# Shaping an antibody interface on a KilA-N domain

A surface that mixes charged side chains, exposed backbone and small greasy patches poses an awkward chemical problem. A binder must cover the nonpolar atoms while replacing the water it strips from the polar ones. Such a site, spread over helices and loops, was the target here, on a KilA-N DNA-binding domain-containing protein from Mucilaginibacter. Nothing was tested at the bench: all structures and effects on binding were computed.

Target sequence: MSGQDQQPLNQVYWLRGQKVMIDEDVAALFQINLGVLRRAVSRNKRRFPPDFLFTPTSEEWLQLERQAGSSLRIGGGQIPLVFTEAGLLMASGVIKSDVAVKISIEIINGFFQIAKNINR

Starting antibody Fv: VH: EVQLQQSGAELVRAGSSVKMSCKASGYTFTSHDMNWVKQRPGQGLEWIGYIYPGTGSTKYNEKFKGKTTLTVDKSSSTAYMQLRSLTSEDSAVYFCARLSQLGGWLVLAYWGQGTTLTVSS VL: DIQMTQTTSSLSASLGDRVTISCRASQDIGFQLNWYQQKPDGTVKLLIYYTDNLASGVPSRFSGSGSGTDYSLTISNLEQEDIATYFCQQLFLIHTTFGGGTKLEIK

Folding the sequences together gives this model.
């Protein structure tokens, strides 16, 4: 009982015709706290255009809650950030966690294989 | 063109209530939060709260809970703010401002002209 | 709650001057800082959003900068129409707050 802090680790949602994650779940994915993630985004804001990262509208917030089946809460009344797939990939390159480093390396290797195949 | 037209100046007695309006045009009224902001003479801007007209959902600055009620009339695209138990501290200009999203970021991009409230004893 | 402080409440400058208006947040707000202009007739408009993005129709002589807790608005080549009060705002929290304003006058 006391050893179970979180049953579902991450949630993927559907907004704007694509898969997205909210910042709380992105932080959990990279095994960092939310404050660390938000500071990394702030320090690297030019790497996060609106197609990578945005704040949800009230209508989009309702859509997220309907998909979640429960209230989405960010501590201290913070407005959540929403990451697209491209935003998540960019975040993996700016975050200093073992998980993020591993993901970044896998992305680079995958891109390198695609580039090799195109040139062939 | 987005426009927010607020109701005219009000002179009311202390202890009474007042209800002012903000008529919206040029956009889908039900899709954007309407915010209310207070400005006392010689003072800065103070956020009162917002209402999302699509659902009627509200969020208030704790300081204004019990003082204010935000409502909407979807059919006329009009937002309302009621202030009750008026005191001289309620004398101010009150703005409505529509929440917008620019470049993925939330801002108050469109403002009404303000409604001046004077509370007399 | 996040308190926004504009320590300079009134500022006088000459036409053509470069003017900088400061805004400090009580905690890190992650660049989620907007600037608004209130003209003498009381009208308010968005000037800058997310620290340094100019709103539509805003002249390029306006610029924003800052990070963490410290932000500023700069007006280069000051013009008569820039007589106004300038407010910063954080939208990092749902409970948004504004600075006290800086009134700019031309001497």
């Amino acid at each position: 009982m006391s050893g179970q802090d979180q049953q579902p680790l991450n949630q993927v949602y559907w907004l704007r015709g694509q898969k997205v994650m909210i910042d709380e779940d992105v932080a959990a994915l990279f095994q960092i706290n939310l404050g660390v993630l938000r500071r990394a985004v702030s320090r690297n804001k030019r790497r996060f255009p609106p197609d990578f990262l945005f704040t949800p509208t009230s209508e989009e917030w309702l859509q997220l809650e309907r998909q979640a089946g429960s209230s989405l809460r960010i501590g201290g009344g913070q407005i959540p950030l929403v990451f697209t797939e491209a935003g998540l990939l960019m975040a993996s390159g700016v975050i200093k966690s073992d998980v993020a480093v591993k993901i970044s390396i896998e992305i680079i290797n995958g891109f390198f294989q695609i580039a090799k195949n195109i040139n062939r | 063109e987005v426009q927010l037209q607020q109701s005219g100046a009000e002179l009311v007695r202390a202890g009474s209530s007042v209800k002012m309006s903000c008529k919206a045009s040029g956009y889908t009224f039900t899709s954007h939060d309407m915010n209310w902001v207070k400005q006392r003479p010689g003072q800065g801007l103070e956020w009162i709260g917002y209402i999302y007209p699509g659902t009627g959902s509200t969020k208030y600055n704790e300081k204004f809970k019990g003082k204010t009620t935000l409502t909407v009339d979807k059919s006329s695209s009009t937002a309302y703010m009621q202030l009750r138990s008026l005191t001289s501290e309620d004398s101010a200009v009150y703005f409505c401002a529509r929440l917008s999203q620019l470049g993925g970021w939330l801002v108050l991009a469109y403002w009404g002209q303000g409604t001046t409230l004077t509370v007399s004893s | 709650d996040i308190q926004m402080t504009q320590t300079t409440s009134s500022l006088s400058a000459s036409l053509g001057d470069r003017v900088t208006i400061s805004c400090r947040a009580s905690q890190d707000i992650g660049f989620q800082l907007n600037w608004y202009q209130q003209k003498p007739d009381g009208t308010v408009k968005l000037l800058i959003y997310y620290t340094d993005n100019l709103a539509s129709g805003v002249p390029s002589r306006f610029s924003g900068s800052g990070s963490g807790t410290d932000y500023s608005l700069t007006i280069s080549n000051l013009e008569q129409e820039d007589i106004a009060t300038y407010f910063c705002q954080q939208l990092f929290l749902i409970h948004t707050t504004f600075g006290g304003g800086t009134k700019l006058e031309i001497k």

H: and L: mark the binder's heavy and light chains, and unprefixed residues belong to the target. Numbering runs sequentially along each chain, without an antibody scheme.

In the starting model, the heavy chain met the loop around T55 and the helix bearing S58 and E59. The light chain met S42, K45 and the loop from G77 to I79. Each variant was built on, and compared with, the current lead, initially this design.

## H:G104->Y + L:F92->L

This pair was predicted to be deleterious. In CDR-H3, H:G104 had hydrogen-bonded through its backbone to T55, while in CDR-L3, L:F92 had packed on Q78 and paired with the backbone of I79. The variant could not be placed reliably. Glycine permits close approaches that tyrosine might block, but either substitution could have been responsible.

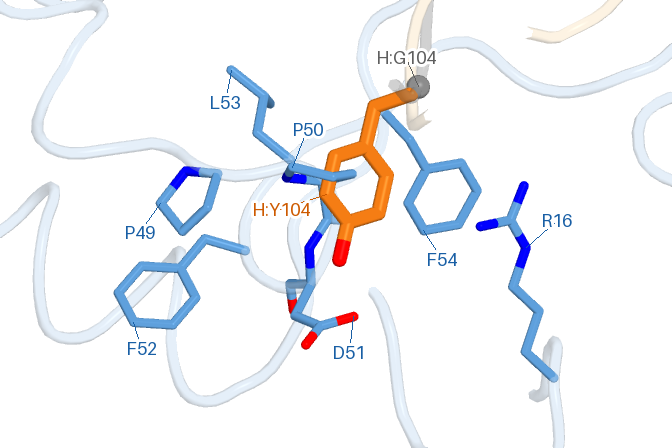
H:G104->Y near P50, L53 and F54, overlaid on the earlier pose, with the old side chain gray, the new one orange and target residues blue. The close-ups each come from a single predicted structure, whose polar contacts are dashed; the text counts only contacts that most of the models share.

## H:L106->P + L:F31->N

The variant scored below the current lead. H:L106 had rested against T55 and I79, and L:F31, in CDR-L1, against S42 and K45. No trustworthy pose emerged. Proline restricts the backbone and removes its NH donor, while asparagine offers little nonpolar surface, so both were plausible causes.

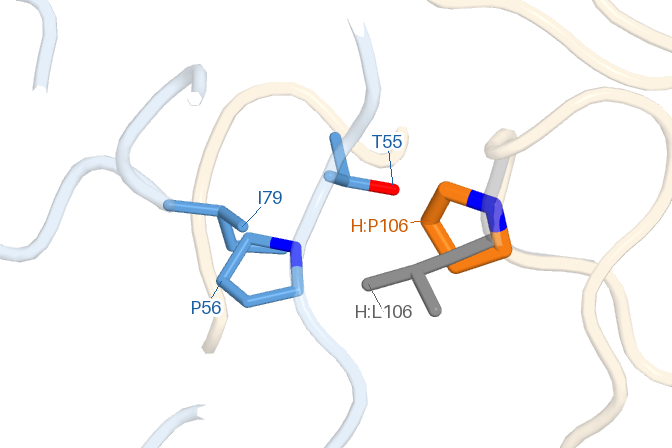
H:L106->P beside T55, P56 and I79, overlaid on the earlier pose.

## H:Y52->R

Arginine at this CDR-H2 position was predicted to be deleterious. The tyrosine had lain across S58, E59 and L62. A salt bridge to E59 might seem attractive, yet the complex became uncertain, suggesting that a ring suited this helix face better than a flexible cation.

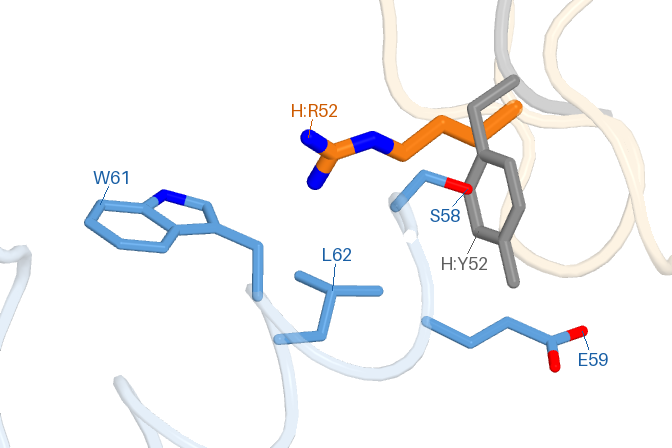
H:Y52->R with S58, E59, W61 and L62.

## H:G104->L + H:L106->A

Together, these CDR-H3 substitutions scored below the current lead, and no dependable pose was found. Leucine added bulk where glycine had bonded to T55, while alanine removed most of the side chain covering T55 and I79. Crowding, lost packing or both may have mattered.

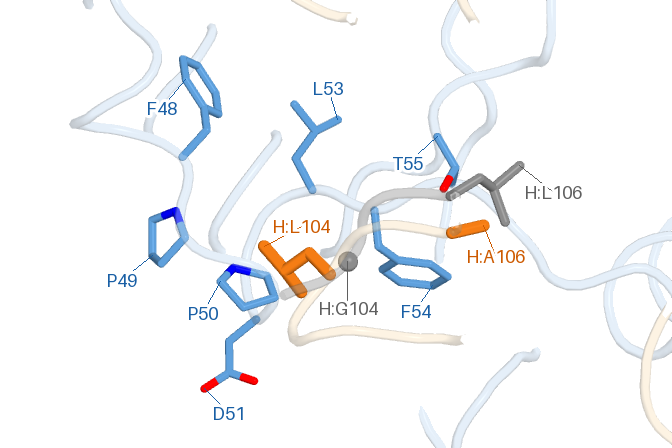
H:G104->L + H:L106->A near L53, F54 and T55, overlaid on the earlier pose.

## L:F31->V + L:N53->S

This variant scored far above the current lead and replaced it. Valine kept the packing on S42 and K45, and neither residue at L:53, in CDR-L2, touched the target consistently. The gains appeared elsewhere: H:S31 hydrogen-bonded to E59, L:Q32 hydrogen-bonded to R38, and L:L91 packed on I79. The binder may have settled differently, though neither substitution could be credited alone.

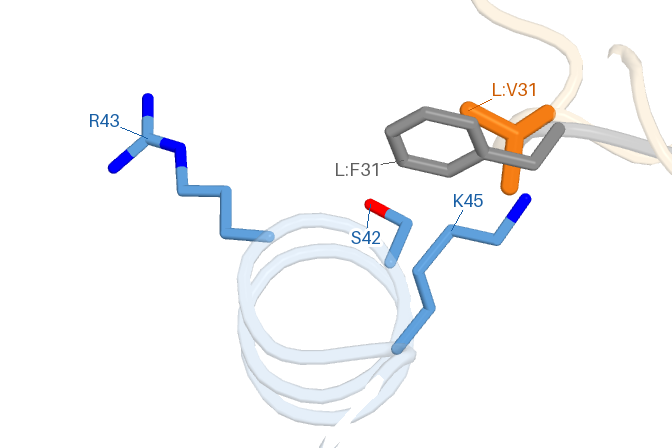
L:F31->V beside S42, R43 and K45.

## L:L93->M

Methionine in CDR-L3 was predicted to be beneficial and was carried forward. Leucine had packed on Q78, whereas methionine reached both G77 and Q78. Its flexible, unbranched chain probably lay more easily along this loop, where glycine leaves the backbone exposed.

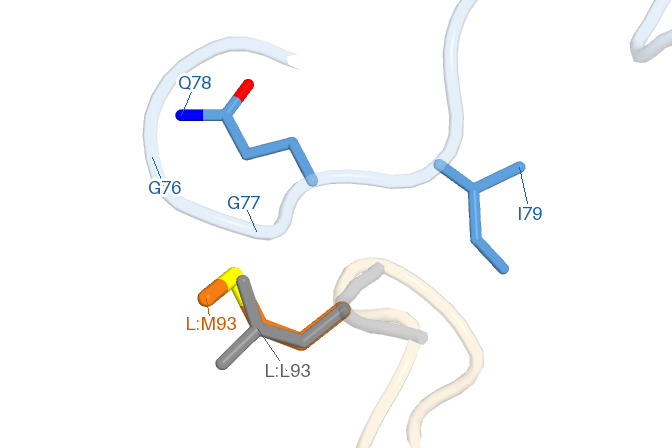
L:L93->M against the loop from G76 to I79.

## L:F92->V + L:I94->P

The prediction for this pair was strongly deleterious. L:F92 and L:I94 had made backbone hydrogen bonds with I79 and G77, respectively, and the isoleucine had packed on I74, G77 and I79. No reliable pose remained. Proline could have disrupted that pairing, and valine offered less surface to Q78.

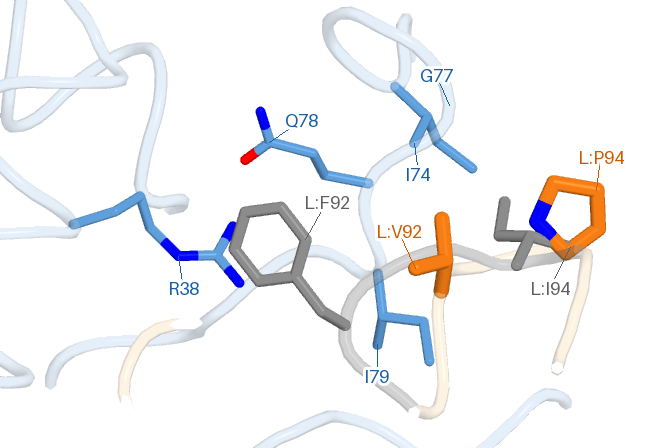
L:F92->V + L:I94->P near I74, G77, Q78 and I79, overlaid on the earlier pose.

## H:S31->K

Lysine in CDR-H1 was predicted to be neutral and was not kept. Serine's hydrogen bond to E59 gave way to packing and a salt bridge with the same residue. The cost of desolvating charges and ordering a long side chain may have cancelled the gain.

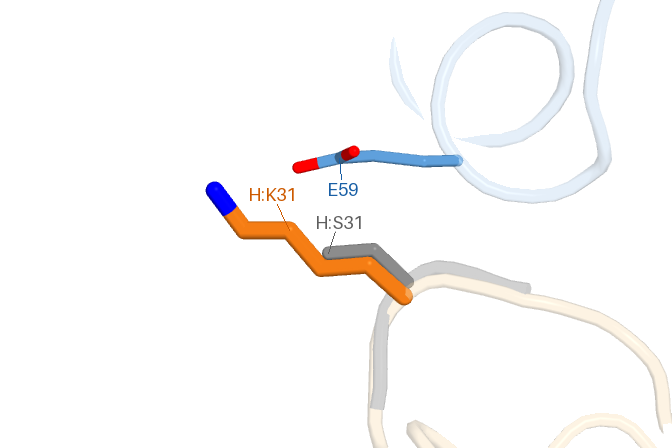
H:S31->K beside E59.

## L:D52->Y + L:I94->G

The combination scored far below the current lead and had no convincing pose. It removed both the CDR-L2 carboxylate that formed a salt bridge with K45 and the side chain covering I74, G77 and I79. Glycine may also have loosened CDR-L3, but these effects could not be separated.

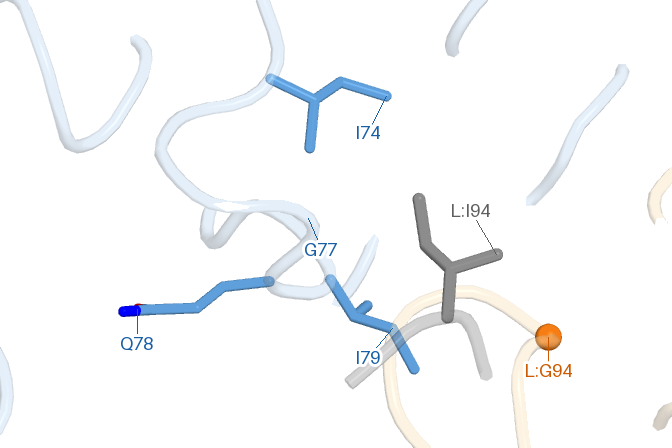
L:I94->G near I74, G77 and I79, overlaid on the earlier pose.

## L:Y50->P + L:D52->Y

These CDR-L2 substitutions were predicted to be deleterious. Proline still packed on K45, but the backbone hydrogen bond was gone, and the new tyrosine lay against S42 and R43 with no salt bridge to K45.

The heavy chain's contacts shifted too. H:W105 traded T55 for V41 and S42, H:Y50 replaced H:Y52 on S58, and H:S31 lost E59. The new packing apparently did not repay the lost polar interactions.

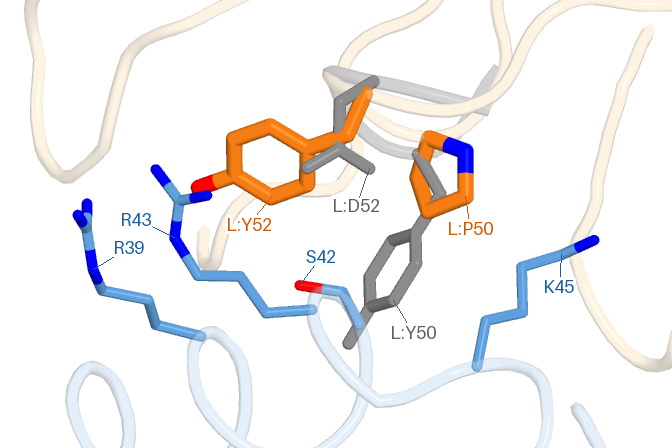
L:Y50->P + L:D52->Y near S42, R43 and K45, with the old binder overlaid on the new pose.

## H:G103->A + H:G104->K

Replacing both glycines was predicted to be strongly deleterious. H:G103 had only grazed P50, whereas H:G104 had bonded to T55. The resulting pose was unreliable. Side chains may have distorted this stretch of CDR-H3, and lysine also brought positive charge toward an already basic region.

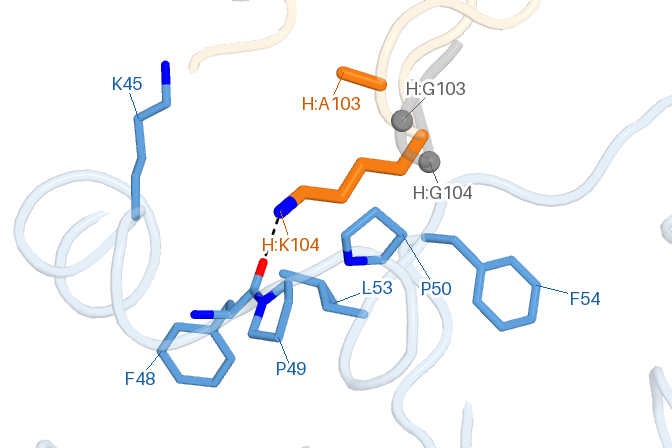
H:G103->A + H:G104->K near K45, P50, L53 and F54.

## L:Q32->D + L:F92->Q

This variant fell far below the current lead, with no credible placement. L:Q32 was by then only brushing R38, while L:F92 still engaged Q78 and I79. Aspartate might have complemented R38, but its shorter reach or the loss of the aromatic ring could have outweighed that attraction.

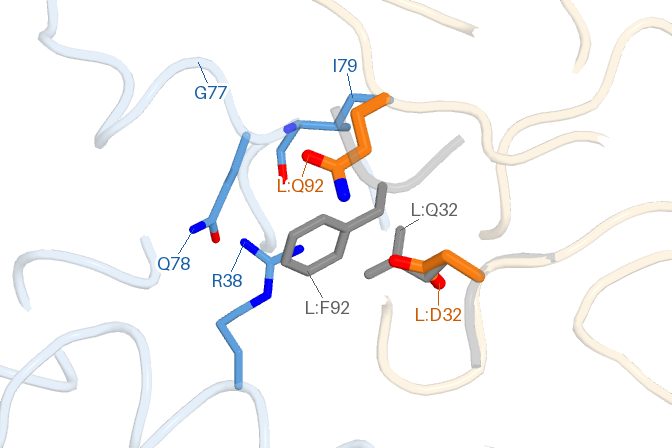
L:Q32->D + L:F92->Q near R38, Q78 and I79, overlaid on the earlier pose.

## H:L106->F + L:G30->S

The pair scored about level with the current lead, which stayed in place. Leucine had packed on T55 and bonded to it through the backbone. Phenylalanine lost that bond but spread over T55, T57 and I79, while H:Q101 gained a hydrogen bond to T55. Glycine at L:30 had skimmed S42, and serine skimmed R38 as well. A larger hydrophobe seemed tolerable at H:106, without evident advantage.

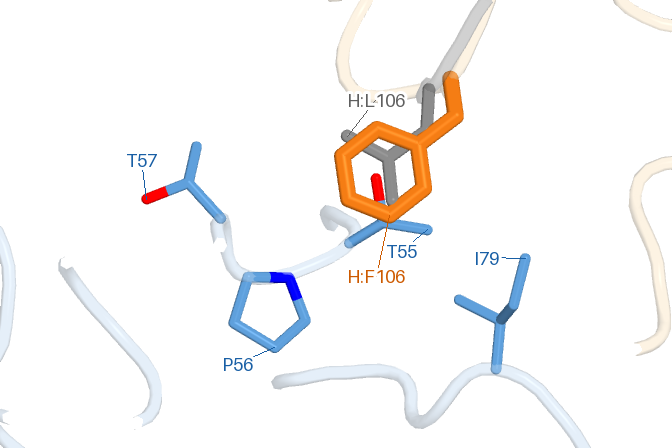
H:L106->F against T55, T57 and I79.

## H:D33->L + L:Y50->D

A strongly deleterious effect was predicted for this pair. Leucine could not reproduce the hydrogen bond from H:D33, in CDR-H1, to S58. Aspartate offered K45 an opposite charge but removed the ring that had packed on it. With no secure pose, the blame could not be divided.

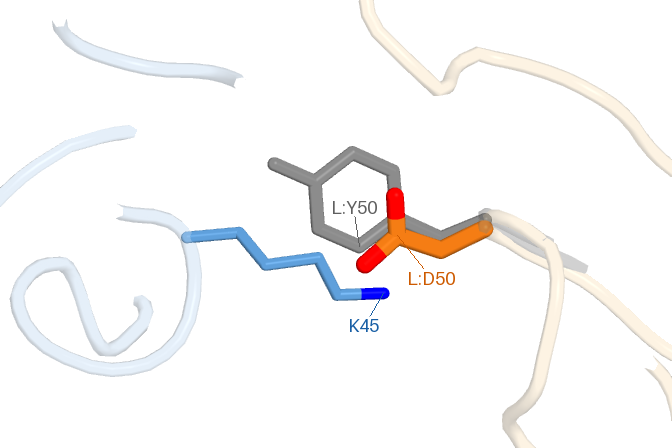
L:Y50->D beside K45, overlaid on the earlier pose.

## H:G104->Y + L:D28->Q

This combination scored far below the current lead and again gave an uncertain complex. L:D28 had made only glancing contact with R39, while H:G104 had held T55. Every variant replacing this glycine had fared poorly, whatever the partner substitution, which suggested a need for its small size or backbone freedom, although it was never changed alone.

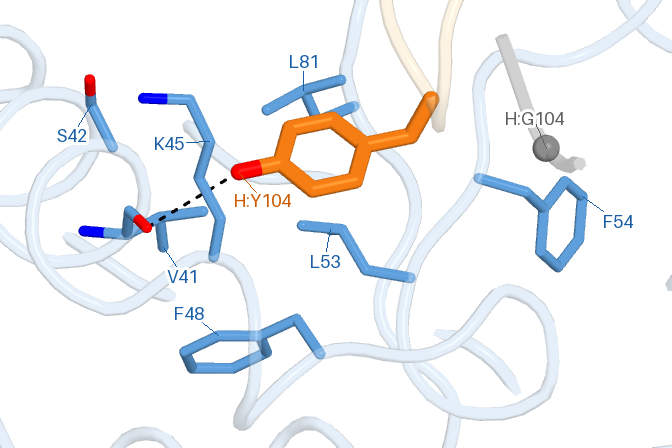
H:G104->Y among V41, K45, F48, L53 and L81.

## H:L99->M + L:V31->F + L:F92->Y

The triple substitution was predicted to be beneficial and became the current lead. Neither residue at H:99, in CDR-H3, made lasting target contact. Valine at L:31 had been packing on S42, and the restored phenylalanine covered R38, R39 and S42. L:Y92 kept the Q78 packing and I79 backbone bond and added packing on R38.

Nearby, the L:G30 backbone hydrogen-bonded to R38, and L:Q32 to the backbone of I79. H:Y50 took over S58 from H:Y52, while H:S31 lost E59 and L:L91 lost I79. Aromatic rings lie well against arginine, which may explain the gain, but no substitution was isolated. Since valine had also featured in an improvement, the preference at L:31 probably depended on its surroundings.

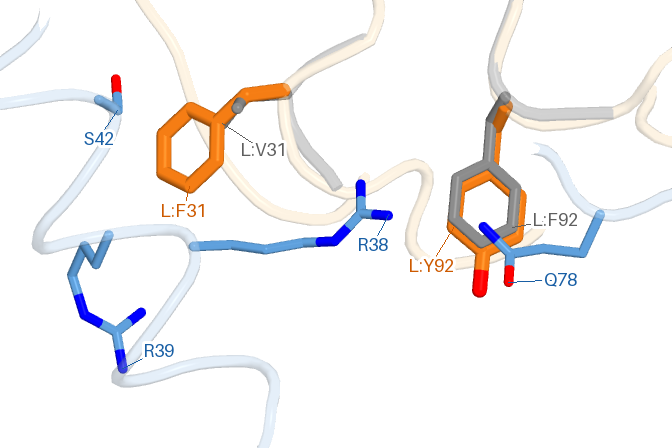
L:V31->F + L:F92->Y near R38, R39, S42 and Q78, with the old binder overlaid on the new pose.

## L:D52->L

Leucine here was predicted to be strongly deleterious. The salt bridge with K45 dwindled to a faint touch. L:Y50 also lost its backbone bond to K45 and L:Q32 its bond to I79, although L:Y92 gained one to Q78. Leucine resembles aspartate in shape, so this lone substitution pointed to the carboxylate as important, consistent with both L:D52->Y variants.

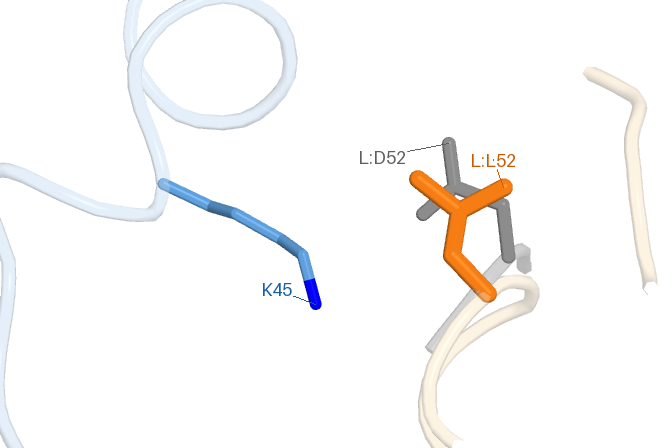
L:D52->L beside K45.

## The final design and the target's preferences

The best design carried H:L99->M + L:N53->S + L:F92->Y + L:L93->M, with L:F31 back to its original identity. It scored far above the start and had a confidently predicted interface, in which L:S53 also hydrogen-bonded to K45.

Final sequences: VH: EVQLQQSGAELVRAGSSVKMSCKASGYTFTSHDMNWVKQRPGQGLEWIGYIYPGTGSTKYNEKFKGKTTLTVDKSSSTAYMQLRSLTSEDSAVYFCARMSQLGGWLVLAYWGQGTTLTVSS VL: DIQMTQTTSSLSASLGDRVTISCRASQDIGFQLNWYQQKPDGTVKLLIYYTDSLASGVPSRFSGSGSGTDYSLTISNLEQEDIATYFCQQLYMIHTTFGGGTKLEIK

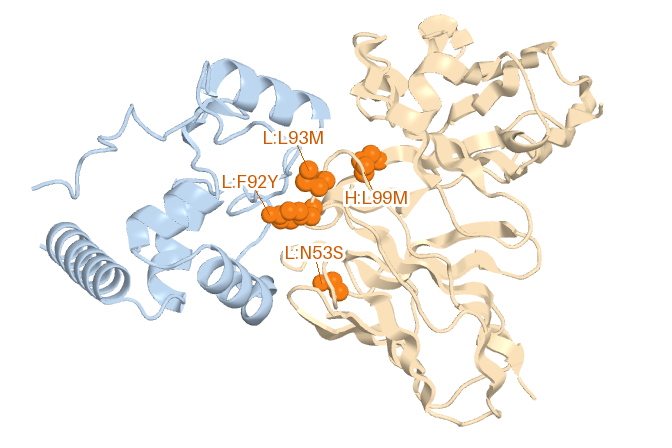
The whole final complex, with the target pale blue, the binder pale orange and side chains that differ from the start as orange spheres.

Around K45, the predictions favored an acidic side chain at L:52, with L:Y50 packing alongside. Around T55, they favored glycine at H:104 and a sizeable hydrophobe at H:106, with H:W105 supplying further packing and H:Q101 bonding to R16 and T55. The S58 and E59 helix appeared to suit tyrosine at H:52 and a hydrogen-bond acceptor at H:33.

Along G77 to I79, the models favored intact backbone pairing, an aromatic ring at L:92, methionine at L:93 and a hydrophobe such as isoleucine at L:94. Both valine and phenylalanine served at L:31, depending on context.

The predictions argued most directly against removing the charge at L:52 or putting arginine at H:52. Evidence from combined substitutions also discouraged bulk at H:104, loss of the ring at L:92 and proline in the contacting loops. An added salt bridge to E59 brought no predicted gain.